# Designing a helical minibinder against a TetR-type protein

The site on this HTH tetR-type domain-containing protein from Eubacteriales posed a problem of mixed chemistry. Aromatic and aliphatic side chains lay beside charged residues and exposed loop backbone, so a binder had to cover a greasy surface while accommodating its polar surroundings. All structures and outcomes here came from a structural model and remain plausible but untested predictions.

Target sequence: MTERKNEAHDMVMESLTQALLQLMEKKPLSKINVSELCTRAGVGRVSFYRNFDSMDDILVQHLKKCTDEWWRDFSQKEVESFYTDFWPELLEQYRANGHLVRLLYENNASHLIKDHIFACCRTTFEVDEEESYARAALAGALYGMVDEWIKRGMGSLPENFSIRKIINLMPRQEALTKKEL

Starting binder sequence: DDDDDDDDELIEELRKAMFRILVIMFFVEGEKEATEDEETREALEEIMEELMERLREYRAEYRRRERRRRRR

Co-folded model of the target and the binder:
Amino acid sequence: MTERKNEAHDMVMESLTQALLQLMEKKPLSKINVSELCTRAGVGRVSFYRNFDSMDDILVQHLKKCTDEWWRDFSQKEVESFYTDFWPELLEQYRANGHLVRLLYENNASHLIKDHIFACCRTTFEVDEEESYARAALAGALYGMVDEWIKRGMGSLPENFSIRKIINLMPRQEALTKKEL
Amino acid sequence: DDDDDDDDELIEELRKAMFRILVIMFFVEGEKEATEDEETREALEEIMEELMERLREYRAEYRRRERRRRRR
Repeated sequence: MTERKNEAHDMVMESLTQALLQLMEKKPLSKINVSELCTRAGVGRVSFYRNFDSMDDILVQHLKKCTDEWWRDFSQKEVESFYTDFWPELLEQYRANGHLVRLLYENNASHLIKDHIFACCRTTFEVDEEESYARAALAGALYGMVDEWIKRGMGSLPENFSIRKIINLMPRQEALTKKEL
Repeated sequence: DDDDDDDDELIEELRKAMFRILVIMFFVEGEKEATEDEETREALEEIMEELMERLREYRAEYRRRERRRRRR
């Protein structure tokens, strides 16, 4: 009974998600109303309100579902493959969902990607102040790279990011370099 | 049954911890590749080895708790 209800629930959620993505191809997210969405999805309005807090929540839950499904498969890999496969597969999640990603950026909703990345990096457990700042900075760095890569068209990306690149953009005195050490 | 709730919460936190370790490893590798100083490169390689060891430990605990949860 619980499993059957969960399957029906998931089917309703998938129907609403696909209908929303289809409508966003044709008009701005701000112009889509719940009635129109539910009609396209073939579900009642009660189903929408039962499952989602807002139109944005549909997209948030969809992003979470995609990454949970990817992690489920990724976590089955041999641990030696984790390091080599992680970054390419993470970027491929965004590329494979490029339709959703494009629609989010076109509809001024790219902050949903930022919030999702921060949620992946942060904990609900209490940590000390230094750790809290460190985790936020790590999430910010990851988001900044992903955001730039998306804005550049999701094409080629350097295999590694180096903060040294930022430092090298700052002026240096030649004498310091030769005399430092 | 409080054990069941603890397992669910800890499994999710282990997932996030592994995710963070993998992101850190990406940036450490970038710094390792960029440095011209051999001593610095060796230090960064030691950090990578420590991160990999931590990743193995968290993955083992993650899988152990997932197997326990699935059996209930």

The 72-residue binder laid its first helix along the hydrophobic surface, while its second met the target around V79 and F82. Each mutant was made from the incumbent, the best design at that point. Mutated positions always refer to the binder.

## The aromatic core and its neighbors

The first mutant combined M to F at position 18, F to Y at position 19 and E to W at position 29, and it underperformed in silico. It could not be placed reliably on the target. Binder F19 had sat among target F86, L90 and L142, where a hydroxyl may have been unwelcome, but no mutation was tested alone.

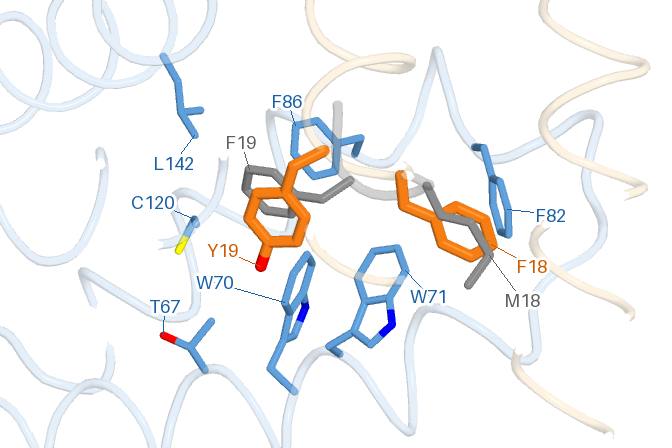
F to Y at position 19 and M to F at position 18, with old side chains gray, new ones orange, and target residues, including W71 and F86, blue. These views use one predicted model apiece and draw its polar contacts as dashes; the text follows the consensus of the predictions, so the two can differ.

L to D at position 22, F to A at position 26, R to Q at position 56 and R to Y at position 59 were together predicted to weaken binding. Aspartate put a charge against target F82 and F86, while alanine kept target W87 but lost M145 and F161. Either change could have outweighed the glutamine's new hydrogen bond to target Y83.

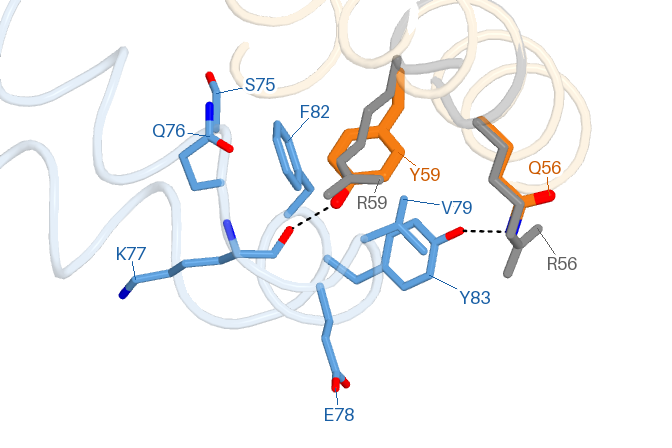
R to Y at position 59 and R to Q at position 56, near target V79, F82 and Y83.

D to E at position 5, M to Y at position 25 and F to L at position 26 left the prediction about level. Position 5 had no lasting contact, and tyrosine took over methionine's packing against target Y83. Leucine reached only target W87, a loss perhaps offset by new contacts such as binder F27 against target L142.

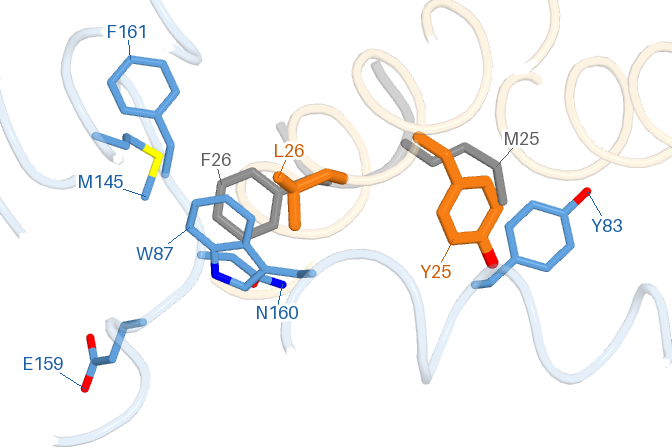
F to L at position 26 and M to Y at position 25, beside target Y83 and W87.

A mutant with F to W at position 19, M to E at position 52 and R to H at position 59 came out ahead in the prediction and became the incumbent. The larger indole kept target F86, L90 and L142 while reaching T67, W70 and W71. Fuller packing seemed the likeliest explanation, since glutamate made no stable contact and histidine retained only part of arginine's backbone hydrogen bonding.

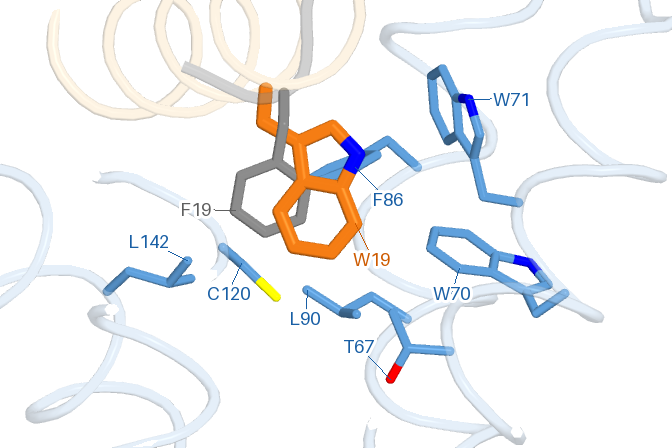
F to W at position 19, among target W70, W71, F86 and L90.

L to K at position 22, F to M at position 26 and E to D at position 29 were expected to reduce affinity sharply. No dependable bound arrangement emerged. Leucine had rested against target F82, Y83 and F86, where burying a charged lysine would probably be costly.

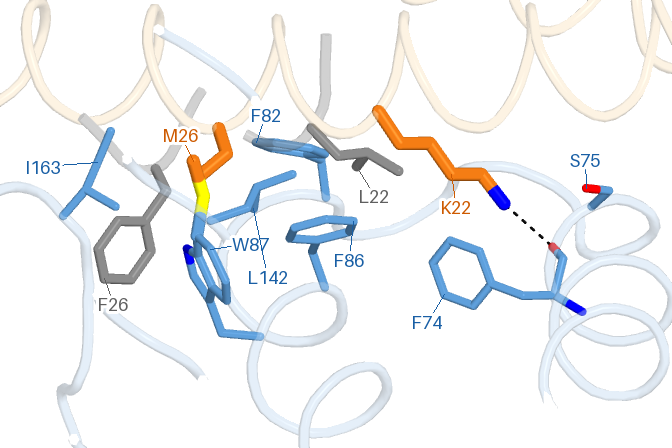
F to M at position 26 and L to K at position 22, with target F82, F86 and W87.

With R to L at position 15, F to L at position 26 and H to Y at position 59, the next mutant fell far behind in the prediction. Position 15 lost its hydrogen bond to the target's C120 backbone, position 26 lost target N160, and position 59 shifted its backbone hydrogen bond from target S75 to K77. These modest changes did not clearly explain so large a drop.

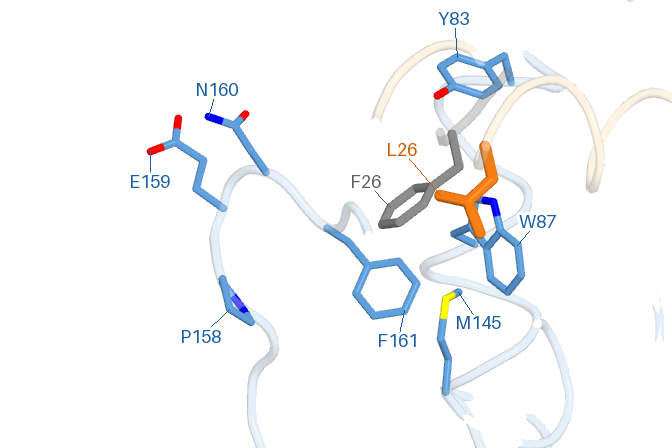
F to L at position 26, near target W87, M145 and F161.

## The polar rim

R to V at position 20 and E to L at position 29 made little difference in silico. Valine removed a positive charge near target R135, but traded packing against R135 and L138 for C121, so the effects may have cancelled. Leucine lay against target Y83, as glutamate had.

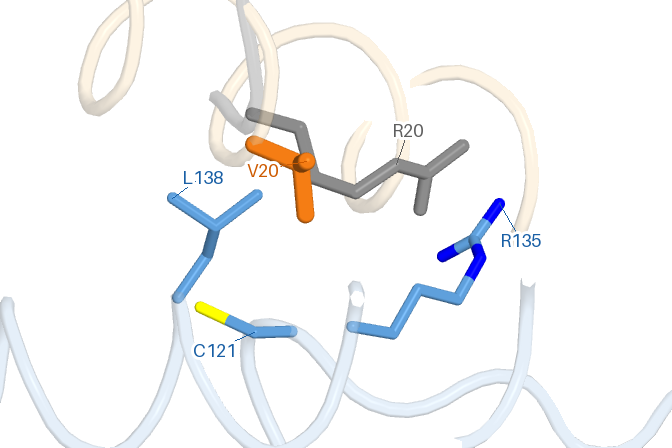
R to V at position 20, beside target C121, R135 and L138.

K to N at position 16 with R to L at position 56 was predicted to diminish binding. Asparagine preserved the hydrogen bond to the target's R122 backbone but lost lysine's packing against C120 and R122, and leucine only grazed target V79. The shorter side chains may have lacked the necessary reach.

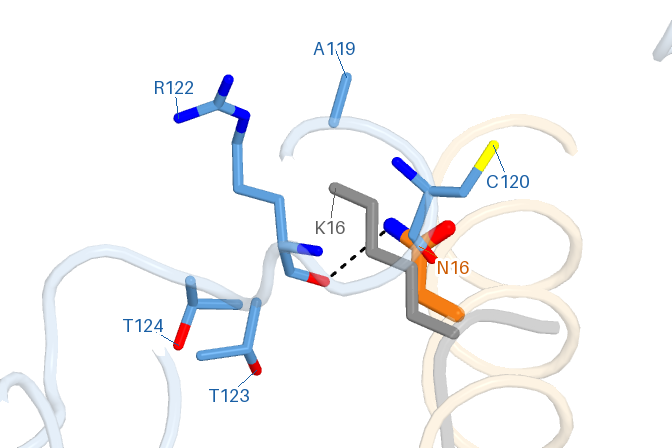
K to N at position 16, near target C120 and R122.

The prediction hardly moved for R to K at position 20 and R to N at position 70. Lysine stayed against target L138 and left the like-charge pairing with target R135 unresolved. Position 70 gave up only a glancing contact with target Q76.

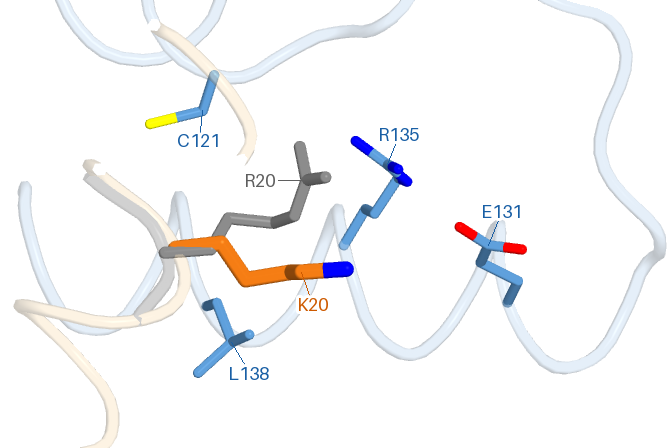
R to K at position 20, with target R135 and L138.

M to F at position 18, F to Y at position 26 and R to Y at position 70 underperformed badly in silico. The contacts did not explain this: position 18 added target F82, and the tyrosine at position 26 gained packing and a hydrogen bond to the target's P158 backbone. Crowding or the cost of desolvating a hydroxyl remained possibilities.

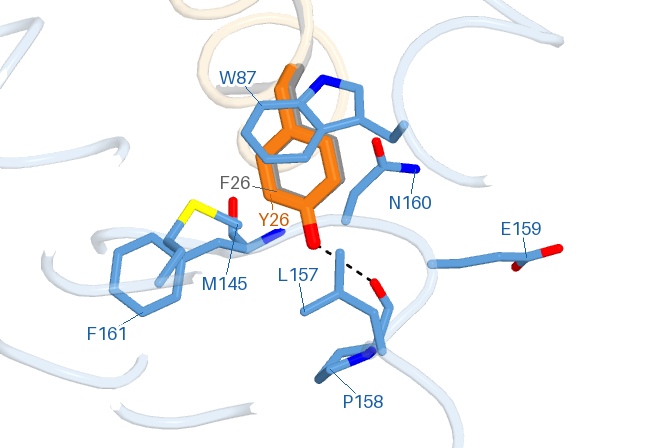
F to Y at position 26, among target W87, M145 and P158.

E to G at position 29 and E to I at position 33 performed on a par with the incumbent in silico and were not kept. Glycine gave up most of the contact with target Y83, while isoleucine, like the glutamate before it, only brushed target N160. Neither glutamate appeared essential.

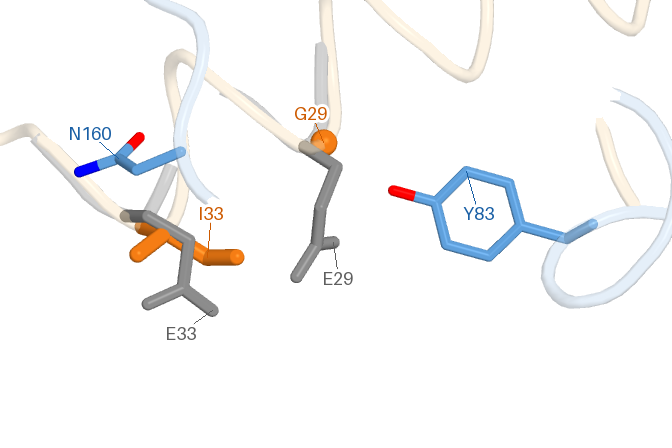
E to G at position 29 and E to I at position 33, near target Y83 and N160.

## The flanks of the core

R to L at position 15, R to V at position 20, M to Y at position 25 and Y to F at position 62 were predicted to strengthen binding, and all were carried forward. Leucine lay against target W71 and R72, valine removed the like charge near target R135, and tyrosine met target Y83. Phenylalanine gave up a hydrogen bond to target W71 and rested against S75 and Q76. The first three mutations had each appeared in level or losing mutants, so the gain may have depended on the combination or on position 62.

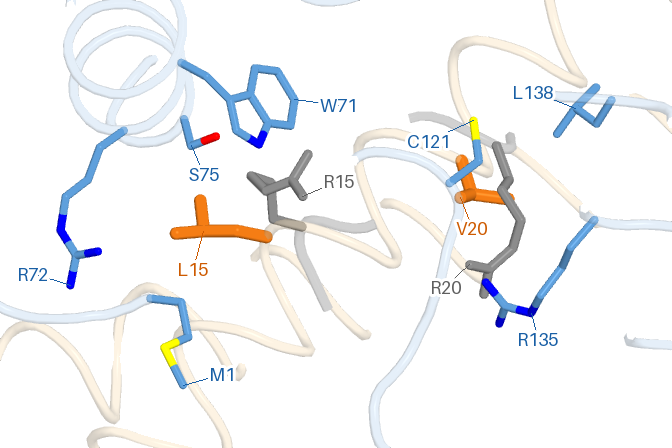
R to V at position 20 and R to L at position 15, with target W71, R72, C121 and R135.

L to T at position 15 and E to N at position 31 came out behind the new incumbent in the prediction. Threonine hydrogen-bonded to target W71 but no longer covered R72. Asparagine lost glutamate's packing against target S162 and its hydrogen bond to the I163 backbone, which may have loosened that end of the helix.

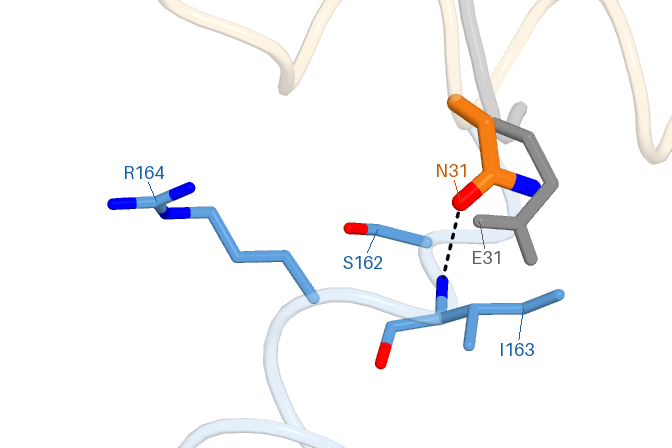
E to N at position 31, beside target S162, I163 and R164.

On the second helix, E to V at position 52 and R to Y at position 56 were expected to reduce affinity. Valine still touched target Y83, and tyrosine leaned on target V79 while hydrogen-bonding to E80. These contacts offered no evident reason for the decline.

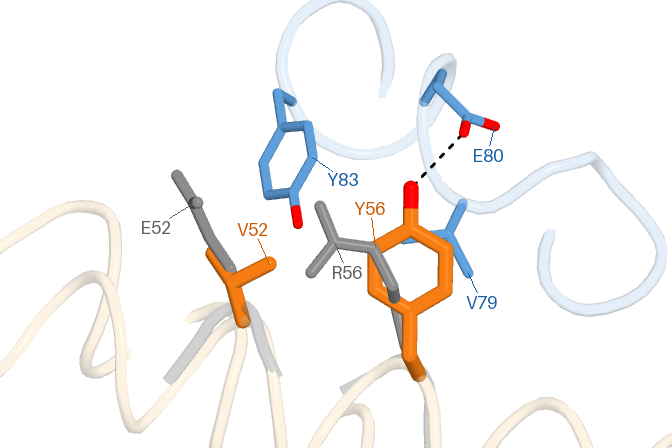
R to Y at position 56 and E to V at position 52, near target V79, E80 and Y83.

## Along the binder's first helix

The mutant carrying L to A at position 22 and I to K at position 24 outperformed the incumbent in silico and replaced it. Lysine kept the contact with target L138 and added a salt bridge to E131, a natural fit for a hydrocarbon stem with a charged tip. Alanine touched only target F86, possibly leaving room for binder M18, which now met target F82. The two contributions were not separated.

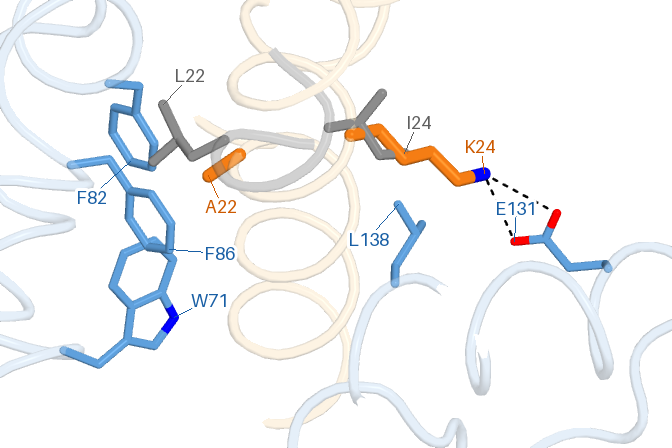
L to A at position 22 and I to K at position 24, with target F86, E131 and L138.

K to Y at position 16, W to V at position 19, V to Q at position 23 and E to D at position 39 were predicted to diminish binding greatly. The modelled complex was too uncertain to interpret. Likely liabilities included removing the central indole, losing lysine's hydrogen bonds to the target backbone, and putting an amide where valine had met target F86 and L142.

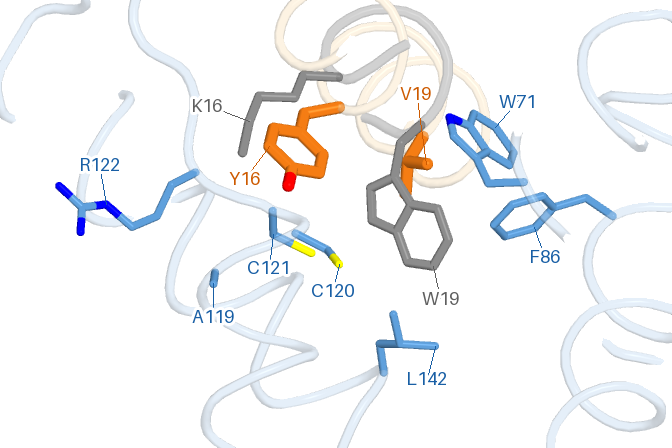
W to V at position 19 and K to Y at position 16, near target W71, F86 and R122.

Y to N at position 25, E to Q at position 31 and T to S at position 40 came out far behind in the prediction, with no trustworthy placement. In the incumbent, tyrosine had covered target Y83, glutamate had lain against target R164, and threonine had only skimmed R164. Losing the ring was a plausible but unproven cause.

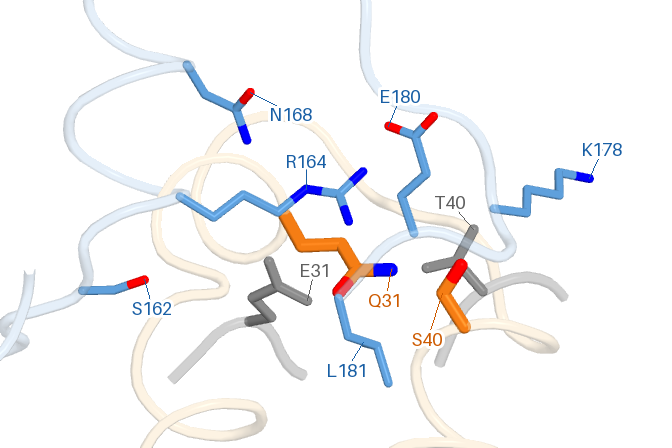
E to Q at position 31 and T to S at position 40, overlaid on the earlier design's pose near target S162 and R164.

L to F at position 15 with R to G at position 70 was predicted to weaken binding substantially. Phenylalanine still contacted target W71 and R72, but the backbone hydrogen bond to W71 disappeared, as did binder E12's salt bridge to target R72. The bulkier ring may have shifted this patch, and glycine may have frayed the second helix.

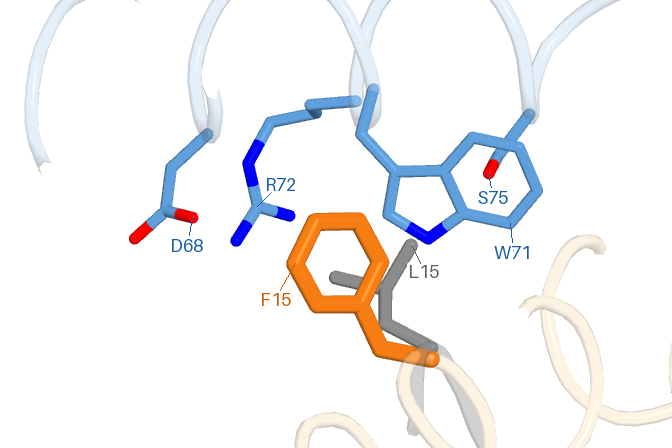
L to F at position 15, beside target W71 and R72.

## The interface as a whole

The best design overall was the mutant that introduced L to A at position 22 and I to K at position 24. It also inherited binder L15, W19, V20, Y25, E52, H59 and F62. It far outperformed the starting design in silico, and its interface was predicted with confidence.

Final binder sequence: DDDDDDDDELIEELLKAMWVIAVKYFFVEGEKEATEDEETREALEEIMEELEERLREYHAEFRRRERRRRRR

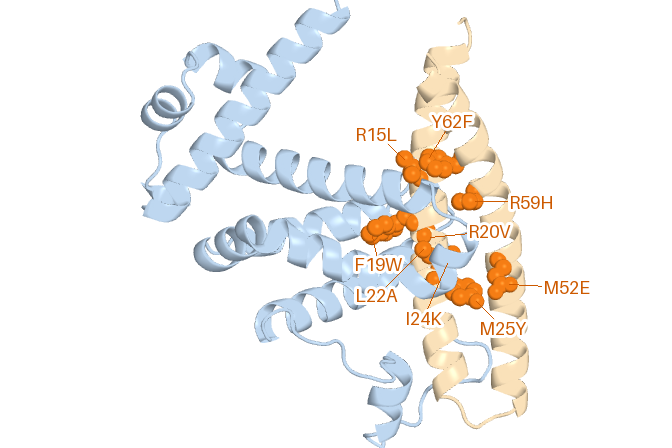
The final complex, with the target pale blue, the binder pale orange and side chains that differ from the start as orange spheres.

The predictions favored a hydrophobic face on the first helix. Binder W19 filled the pocket lined by target W71, F86 and L90, with small, nonpolar A22 and V23 beside it on the binder. Binder F26 and F27 covered target W87, L138 and M145, although leucine at position 26 was tolerated in one combination. On the flanks, binder L15 met target W71 and R72, binder Y25 met target Y83, and binder L55 and H59 lay against target V79 and F82.

At the rim, the favored design used long polar side chains with specific partners, notably binder K16 for the target backbone and binder K24 for target E131, and it kept glutamate at position 31. Positions 20, 29 and 33 appeared more forgiving.

The predictions disfavored mutants with a charge at position 22, valine or tyrosine at position 19, phenylalanine at position 15 or 18, tyrosine at position 59, or an amide at position 23, 25 or 31. Because every mutant carried several mutations, these cautions applied to combinations and did not establish the cost of any single residue.